How does a protein grip an oily patch with charges all around its rim? Burying nonpolar surface is favorable, but any charge stripped of water along the way needs a new partner. That is the problem posed by our target, a restriction endonuclease type IV Mrr domain-containing protein from Clostridium perfringens. Every structure and binding effect here is predicted, and none is measured.

The target sequence: MDDLDDRDFEIFCAEVFKKQGFKVFLTQETGDYGRDLIINDNIYVECKKFDENNSVGRPILQKLLGAMDMFNIEKGIVITTGKYSNTAKEAAKMSGKLILWDSKDLFKFLMADKKKAQKMIYR

The starting design, an 82-residue minibinder: MRRRERREEFKAFLRVFDEIRDRFSPSALRAFFFIFLREVADYIDDESFRRIYDRVARPIRDGNPDDAEEAFSELFRYVASQ

Computed backbone of the complex, before any changes:
């Protein structure tokens, strides 16, 4: 059963950021250099809908980091309904530019007031 | 998870739904319910999860969030009875 399609998840994440008072640009499905959202014109977001058995790996983070480097972006966010591999966590730590969120982090962000939501992004 | 903690988490989810039901698109509401159902999946069985999700997703897909709210309320009663 197809429970959730990738675009639905991307739209949800966009609307969550919009609810929290951020400026949001939702990219097109193709040709967008491995970024799904652009927040306040200076934060790149990649949204990966995975089931509980799948992990976001290093290649996904490398693609986002490449896009960030190409456009001189210093902060990126990855959001998944799944898990992160150890190598992905290491890559994020080494770059120092990525925030990694799972569904619990996303839910906390959705439930936060706007002041706390700002702090979750800019700290 | 303790039963009281589950009830409080579920109440928080219902409050968020009340805030977003008229603001978020059908696509976003469907994703919201999927993520929520994943958070509660460990205290419902797989067949019940699928049945409840299908009953929520279909009305949202059809653009009828009031019917989705009824399905969500049914999920709450089911979870509370466990």
């Amino acid at each position: 059963m197809d429970d959730l399609d990738d675009r639905d998840f991307e739209i949800f994440c966009a609307e969550v950021f919009k609810k929290q008072g951020f400026k949001v640009f939702l990219t097109q499905e193709t040709g967008d250099y491995g970024r799904d959202l652009i927040i306040n014109d200076n934060i790149y977001v990649e949204c990966k809908k995975f089931d509980e058995n799948n992990s976001v790996g290093r290649p996904i983070l490398q693609k986002l980091l490449g896009a960030m480097d190409m456009f001189n972006i210093e902060k990126g966010i990855v959001i998944t309904t799944g898990k992160y591999s150890n190598t992905a966590k290491e890559a994020a730590k080494m770059s120092g530019k990525l925030i990694l969120w799972d569904s619990k982090d996303l839910f906390k962000f959705l439930m936060a007031d706007k002041k706390k939501a700002q702090k979750m992004i800019y700290r | 998870m303790r039963r009281r903690e589950r009830r409080e988490e579920f109440k928080a989810f219902l409050r968020v739904f009340d805030e977003i039901r008229d603001r978020f698109s059908p696509s976003a509401l469907r994703a919201f319910f999927f993520i929520f159902l994943r958070e509660v999946a460990d205290y419902i069985d797989d067949e019940s999860f699928r049945r409840i999700y299908d009953r929520v997703a279909r009305p949202i897909r059809d653009g009828n969030p009031d019917d989705a709210e009824e399905a969500f309320s049914e999920l709450f009663r089911y979870v509370a009875s466990q």

The patch includes target F9, F12, F107, L110 and M111, and the rim includes target D3, D8, E15 and K19. The binder meets them mainly with its first two helices and the loop between. Each round mutates the baseline, meaning the best design so far. Target residues are always identified as such, and all others are the binder's.

## Round 1: A28N and F34E

Q: Do A28N and F34E together weaken or strengthen association with the target?

A: They are predicted to weaken it greatly. In helix 2, A28 lies against target F12 and E15, and F34 against target L4. With both mutated, the binder cannot be placed reliably. Polar groups probably suit these largely nonpolar contacts poorly, though we cannot divide the blame.

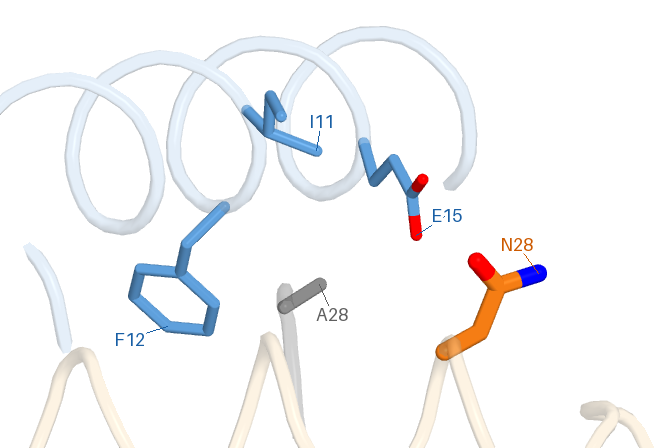
A28N overlaid on the earlier pose, with the old side chain gray, the new one orange, and target I11, F12 and E15 blue. The close-ups each come from a single predicted structure, whose polar contacts are dashed; the text counts only contacts that most of the models share.

## Round 2: F24H

Q: Can you say whether F24H raises binding?

A: It doesn't; it sharply lowers predicted binding. From the loop, F24 nestles among target F12, E15, V16, K19 and L110. Histidine keeps a ring, but a smaller, more polar one that likely fills this niche poorly, and no dependable binding arrangement emerges.

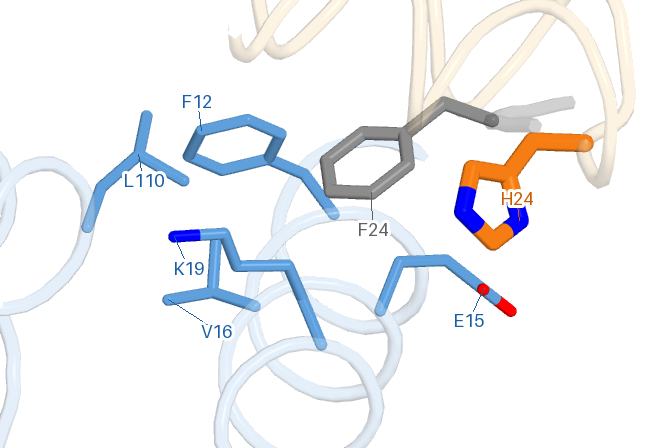
F24H among target F12, E15, V16, K19 and L110.

## Round 3: S48E

Q: Does S48E bring about stronger binding than the baseline's?

A: Yes, much stronger binding is predicted, and S48E joins the baseline. Yet neither serine nor glutamate at this helix 3 position keeps a contact with the target. The binder shifts: V16 trades target L110 for target F107, A31 meets target D8, and I35 reaches target L4, while E19 and I20 let go of target K19. Glutamate favors helices more than serine does, so the effect may be indirect, but the contacts don't explain it.

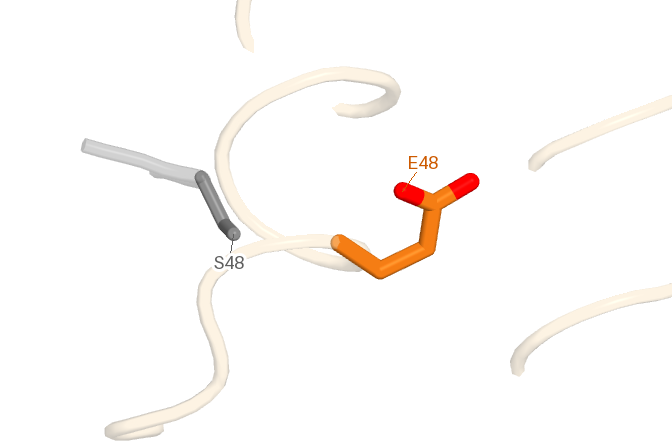
S48E, with the old binder overlaid on the new pose and no target residue near enough to draw.

## Round 4: F34Y

Q: Tell me, does F34Y compromise binding?

A: Yes, modelled binding is badly compromised. In this baseline F34 only grazes target M1 and D3. Tyrosine settles against target L4, but the binder moves, and V16, A31 and I35 lose the contacts they have just gained. Accommodating the extra hydroxyl may cost more than the new packing returns.

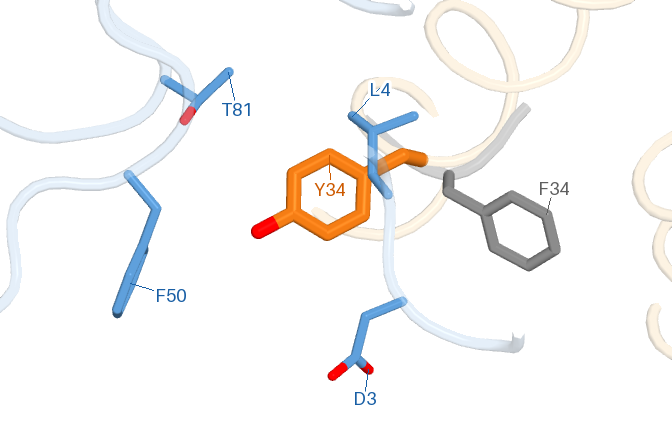
F34Y beside target D3, L4, F50 and T81.

## Round 5: F32H and E39H

Q: Can you determine whether binding rises after F32H and E39H?

A: No rise is predicted; it falls steeply. In helix 2, F32 presses against target F12, F107 and L110, while E39 sits near the like charge of target E52. Removing that repulsion sounds helpful, but the variant finds no convincing placement. A polar ring in the oily patch is the likelier culprit, although this pair cannot establish that.

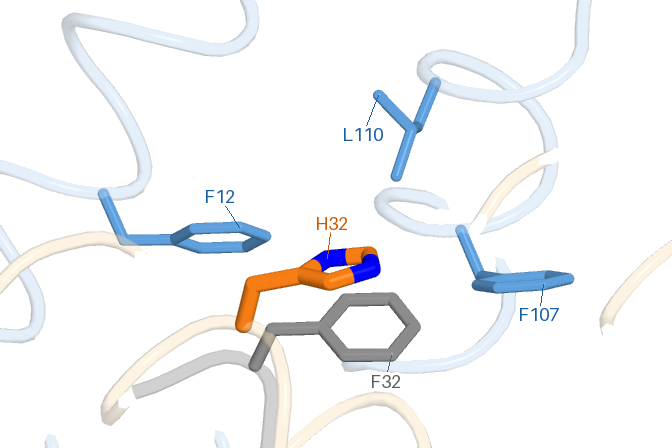
F32H facing target F12, F107 and L110.

## Round 6: F13Y

Q: Does the F13Y variant associate more weakly or more strongly with the target?

A: More weakly, by prediction. Either ring at this helix 1 position rests on target F107. Elsewhere, F32 loses target L110 and F36 loses target F12 and S103, while V16 regains target L110 and E19 its salt bridge to target K19. The hydroxyl may unsettle the neighboring aromatic packing.

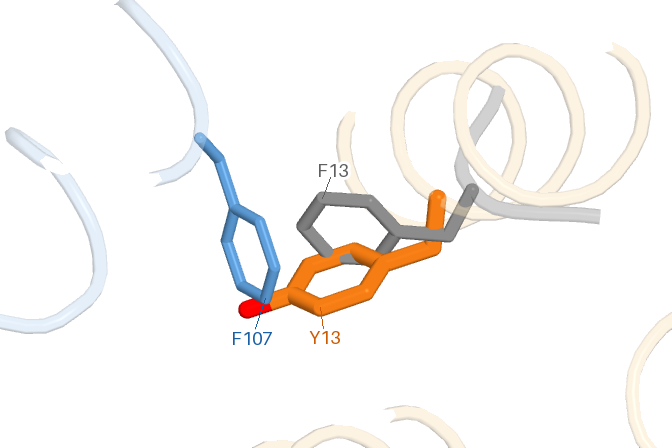
F13Y next to target F107.

## Round 7: E19D

Q: Would you say E19D raises binding?

A: It doesn't; computed binding is about flat, and the baseline keeps E19. Neither acid holds a lasting contact with the target from this spot in helix 1. Shortening an unengaged side chain by one carbon while keeping its charge plausibly changes little.

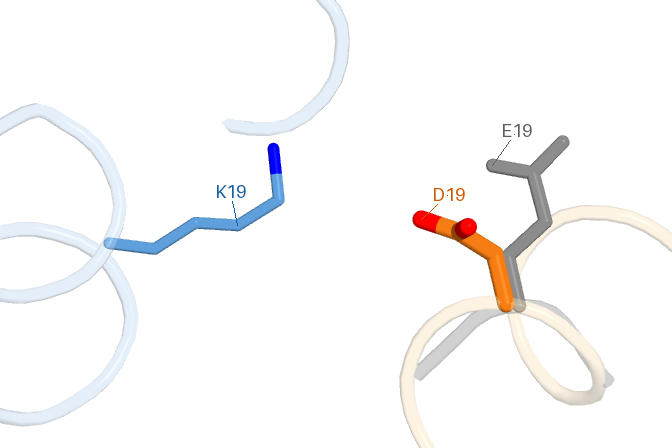
E19D with target K19.

## Round 8: V16I

Q: Does V16I give stronger binding than the baseline has?

A: No, predicted binding weakens. V16, in helix 1, touches both target F107 and M111, whereas isoleucine keeps only the methionine. A larger hydrophobic side chain need not make more contact, and here the added carbon may simply fit less well.

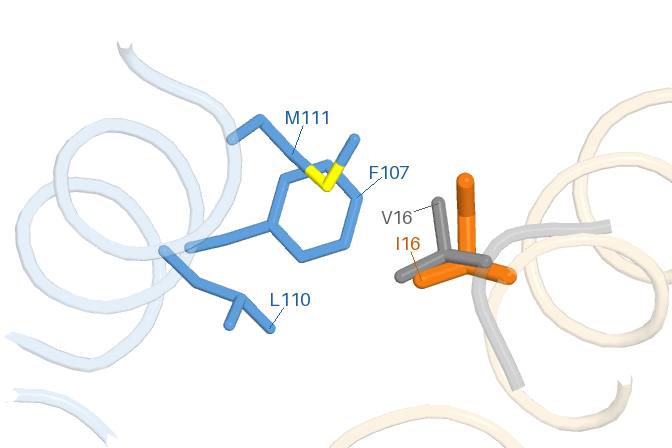
V16I near target F107, L110 and M111.

## Round 9: R30L

Q: Can you tell me if R30L compromises binding?

A: Yes, severely, according to the prediction. R30 reaches from helix 2 to form a salt bridge with target D8. Leucine offers that carboxylate neither charge nor hydrogen bonds, and the binder's position becomes uncertain. This suggests that the ion pair helps anchor the helix.

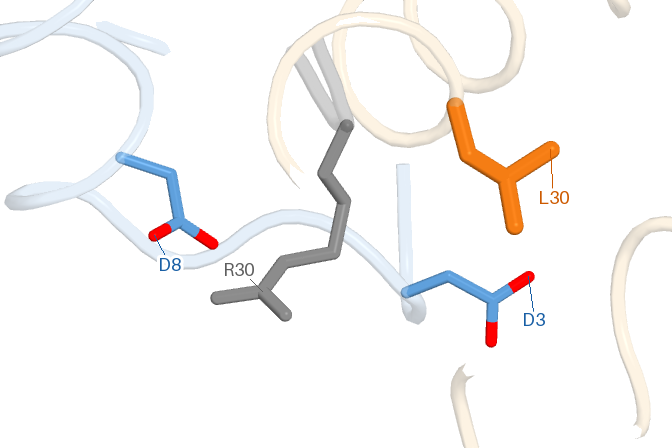
R30L overlaid on the earlier pose, with target D3 and D8.

## Round 10: I35N

Q: Does binding rise after I35N?

A: No, computed binding falls a long way. I35, in helix 2, fits against target L4, F9 and T81, and with asparagine no trustworthy complex emerges. The two side chains are broadly similar in size, so the likely trouble is burying an amide in mostly nonpolar surroundings.

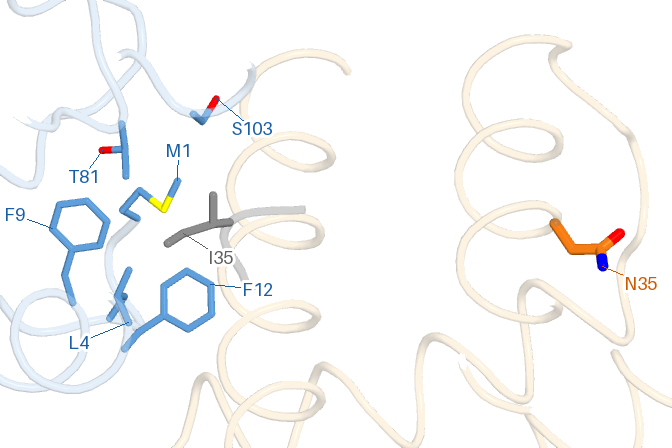
I35N overlaid on the earlier pose, amid target residues including L4, F9, F12 and T81.

## Round 11: R30L and E39Q

Q: Does pairing R30L with E39Q weaken or strengthen the association?

A: It greatly weakens the modelled association. Glutamine removes the repulsion with target E52, hydrogen bonds to target S103 and lies against target K104 and F107. But leucine forfeits the bridge to target D8, and as the binder shifts, S27 and A31 lose that aspartate too. R30L is already damaging alone, so E39Q fails to rescue it, and its own worth remains unknown.

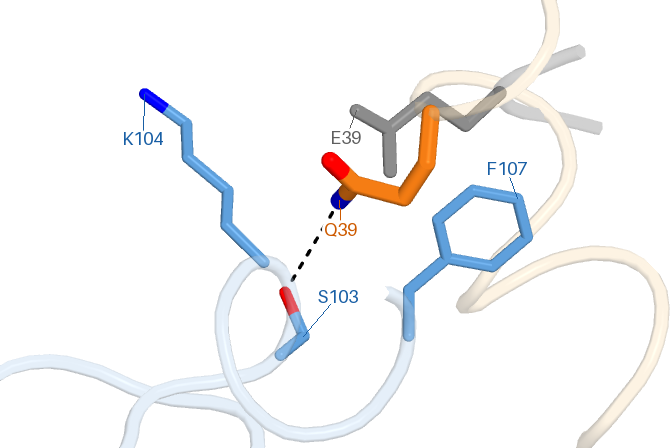
E39Q with target S103, K104 and F107, the old binder overlaid on the new pose.

## Round 12: R30N

Q: Can you say whether R30N raises binding?

A: It doesn't; predicted binding is far lower. Asparagine still hydrogen bonds to target D8, but the binder moves, separating V16 from target F107, F32 from target L110, and I35 from target L4. Taken with leucine's result, this suggests that polarity is not enough and that arginine's charge, reach or both matter.

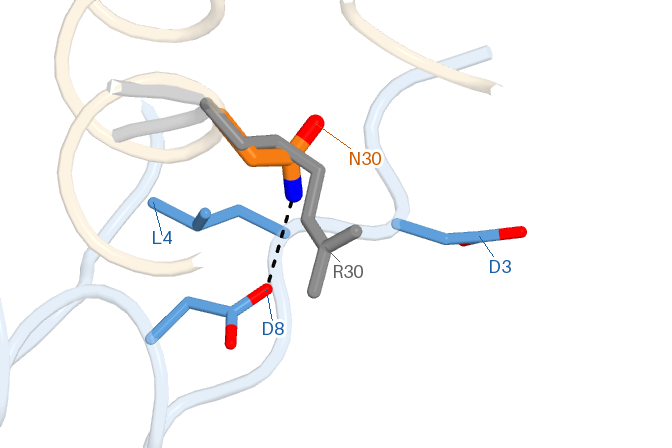
R30N beside target D3, L4 and D8.

## Round 13: V16A and R61K

Q: Do V16A and R61K bring about stronger binding than the baseline's?

A: Yes, stronger binding is predicted, and both are carried forward. Alanine keeps valine's contacts with target F107 and M111. In helix 3, lysine gives up arginine's salt bridge to target D3 and merely brushes target M1 and D2. Meanwhile F24 gains target L110, and F34 gains target D2 and L4. Less bulk at position 16 may let the binder seat better, which would fit the isoleucine result, but neither mutation can claim the credit alone.

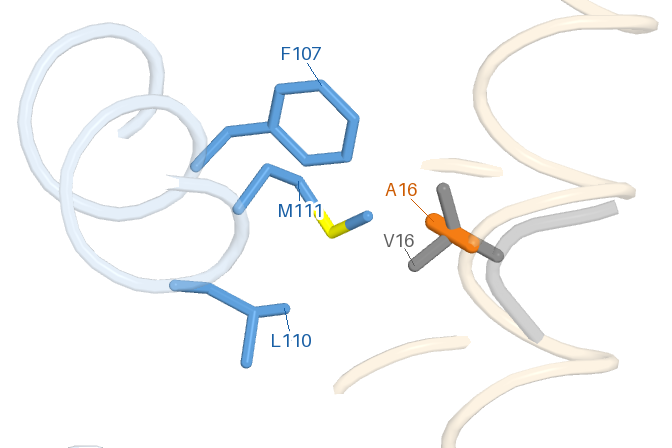
V16A facing target F107, L110 and M111.

## Round 14: I35L and D62A

Q: Tell me, do I35L and D62A compromise binding?

A: Yes, expected binding is compromised. Leucine retains isoleucine's contacts with target L4, F9, F12 and T81 and adds target F107. Despite other gains, F13 loses target F107, F34 loses target D2, and F36 loses target F12. Position 62, in helix 3, has no persistent target partner either way. Leucine's different branching may disturb its neighbors, but D62A could also contribute.

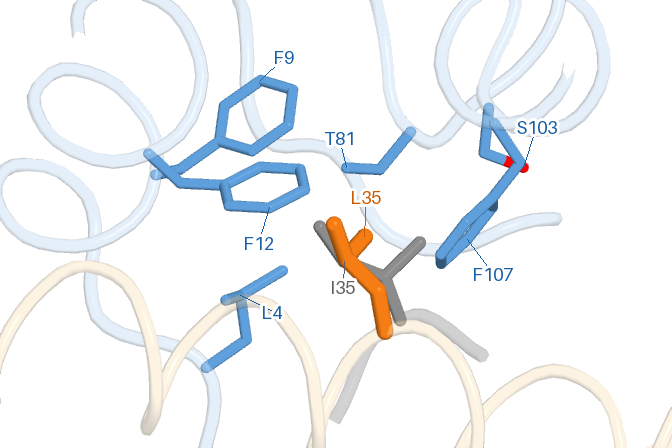
I35L among target L4, F9, F12, T81, S103 and F107.

## Round 15: F32H

Q: Can you determine whether binding rises after F32H alone?

A: It falls, and the predicted drop is large. Phenylalanine spans target F12, F107 and L110, while the histidine variant has no reliable position on the target. We now see that this mutation is damaging without E39H, probably because those nonpolar neighbors offer histidine's nitrogens no good hydrogen-bond partner.

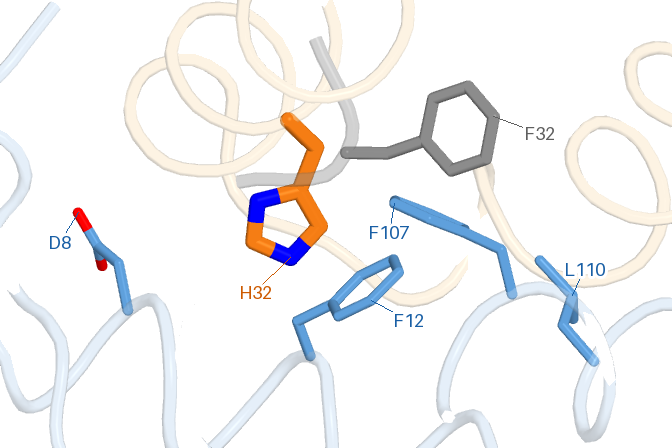
F32H with target D8, F12, F107 and L110.

## Round 16: F13Y and P26D

Q: Do F13Y and P26D weaken or strengthen the association?

A: They weaken it markedly in the prediction. Tyrosine stays on target F107, and position 26, at the start of helix 2, engages the target steadily in neither form. K61 gains a salt bridge to target D3, but target D2 loses both its packing with F34 and its backbone hydrogen bond from R38. The drop exceeds that for F13Y alone, casting suspicion on P26D, though the baseline has changed since then.

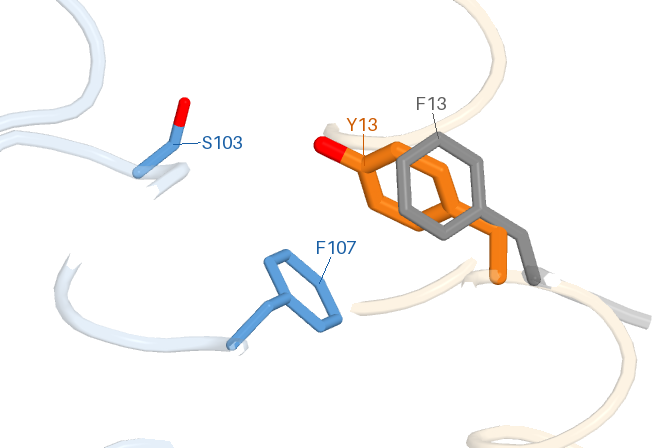
F13Y near target S103 and F107.

## Round 17: S25L and A28Y

Q: Would you say S25L and A28Y raise binding?

A: They don't; they lower computed binding drastically. In the loop, S25 hydrogen bonds to target E15 through both backbone and side chain, and little A28 sits against target F12. Leucine removes the hydroxyl, while tyrosine puts a large ring where a methyl fits. Either could explain why no credible complex is found.

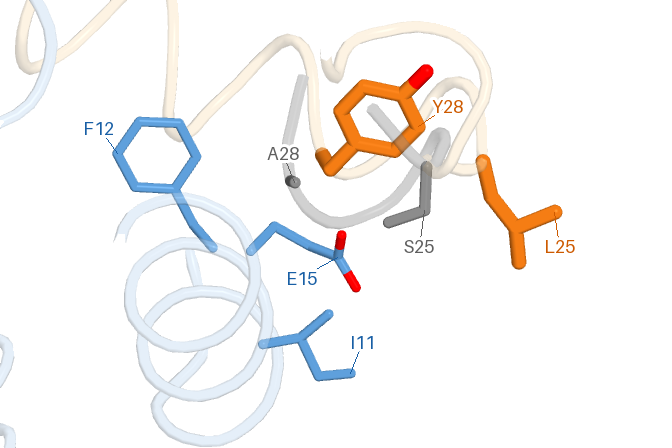
A28Y and S25L beside target I11, F12 and E15.

## Round 18: F13Y and A57R

Q: Do F13Y and A57R yield stronger binding than the baseline's?

A: No, modelled binding weakens. Tyrosine again touches target F107, and arginine bridges from helix 3 to target D3, where alanine has no regular contact. E9 and E19 also gain salt bridges, to target K104 and K19 respectively. However, A16 loses target F107, F32 loses target L110, and F34 loses target D2. The new ion pairs seem not to repay the lost packing.

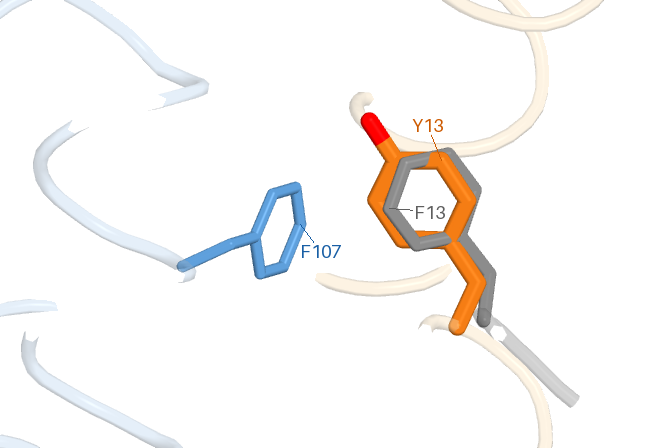
F13Y against target F107.

## Round 19: A57R

Q: Can you tell me if A57R by itself compromises binding?

A: Yes, predicted binding is compromised, so the baseline stands. Arginine again pairs with target D3, and E19 and I20 engage target K19, but F34 loses target D2 and F36 loses target F12 and S103. Salt bridges at a rim compete with water and often gain little, perhaps too little here to offset the disturbance to helix 2.

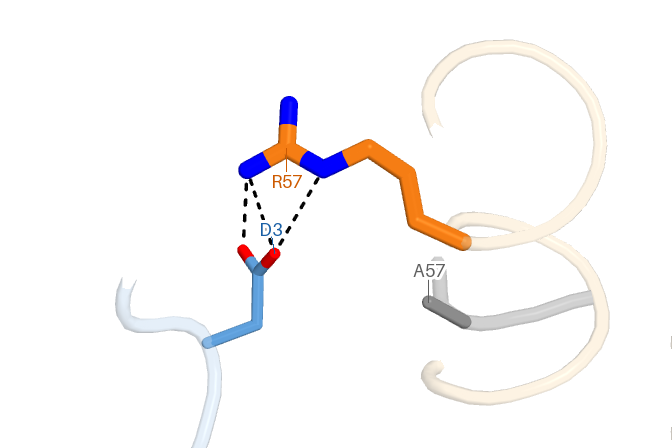
A57R with target D3, the old binder overlaid on the new pose.

## What this target wants

The best design overall carries V16A, S48E and R61K. It is predicted to bind far better than the starting design, and its interface is modelled with confidence.

Its sequence: MRRRERREEFKAFLRAFDEIRDRFSPSALRAFFFIFLREVADYIDDEEFRRIYDRVARPIKDGNPDDAEEAFSELFRYVASQ

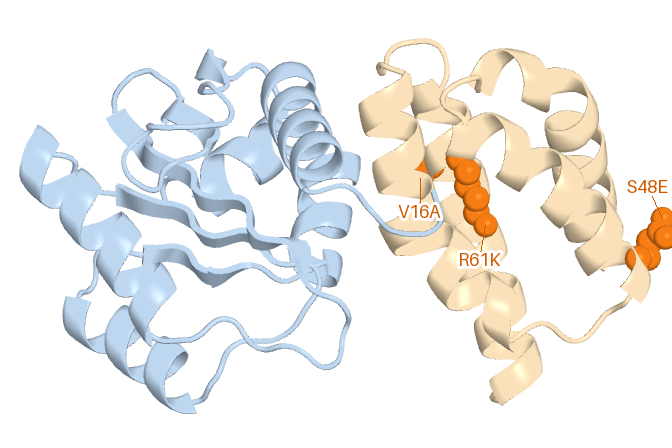
The whole final complex, with the target pale blue, the binder pale orange, and the side chains changed by V16A, S48E and R61K as orange spheres.

The predictions favor a closely fitted nonpolar center. That means phenylalanine at binder positions 24 and 32, both against target F12 and L110, and isoleucine at 35, against target L4, F9, F12 and T81. F13, F34 and F36 extend the packing, with phenylalanine preferred to tyrosine at 13 and 34. Small side chains appear to suit 16 and 28, although that evidence comes largely from paired mutations.

At the rim, the predictions favor arginine at 30 for target D8. The favored design also keeps hydrogen bonds from S25 to target E15, S27 to target D8, and R38 to the backbone of target D2, none tested in isolation. Away from the interface, glutamate at 48 brings a large predicted gain for reasons that remain unclear.

They disfavor polar groups in the oily center, extra bulk where the fit is already close, and new salt bridges that come at the expense of central packing.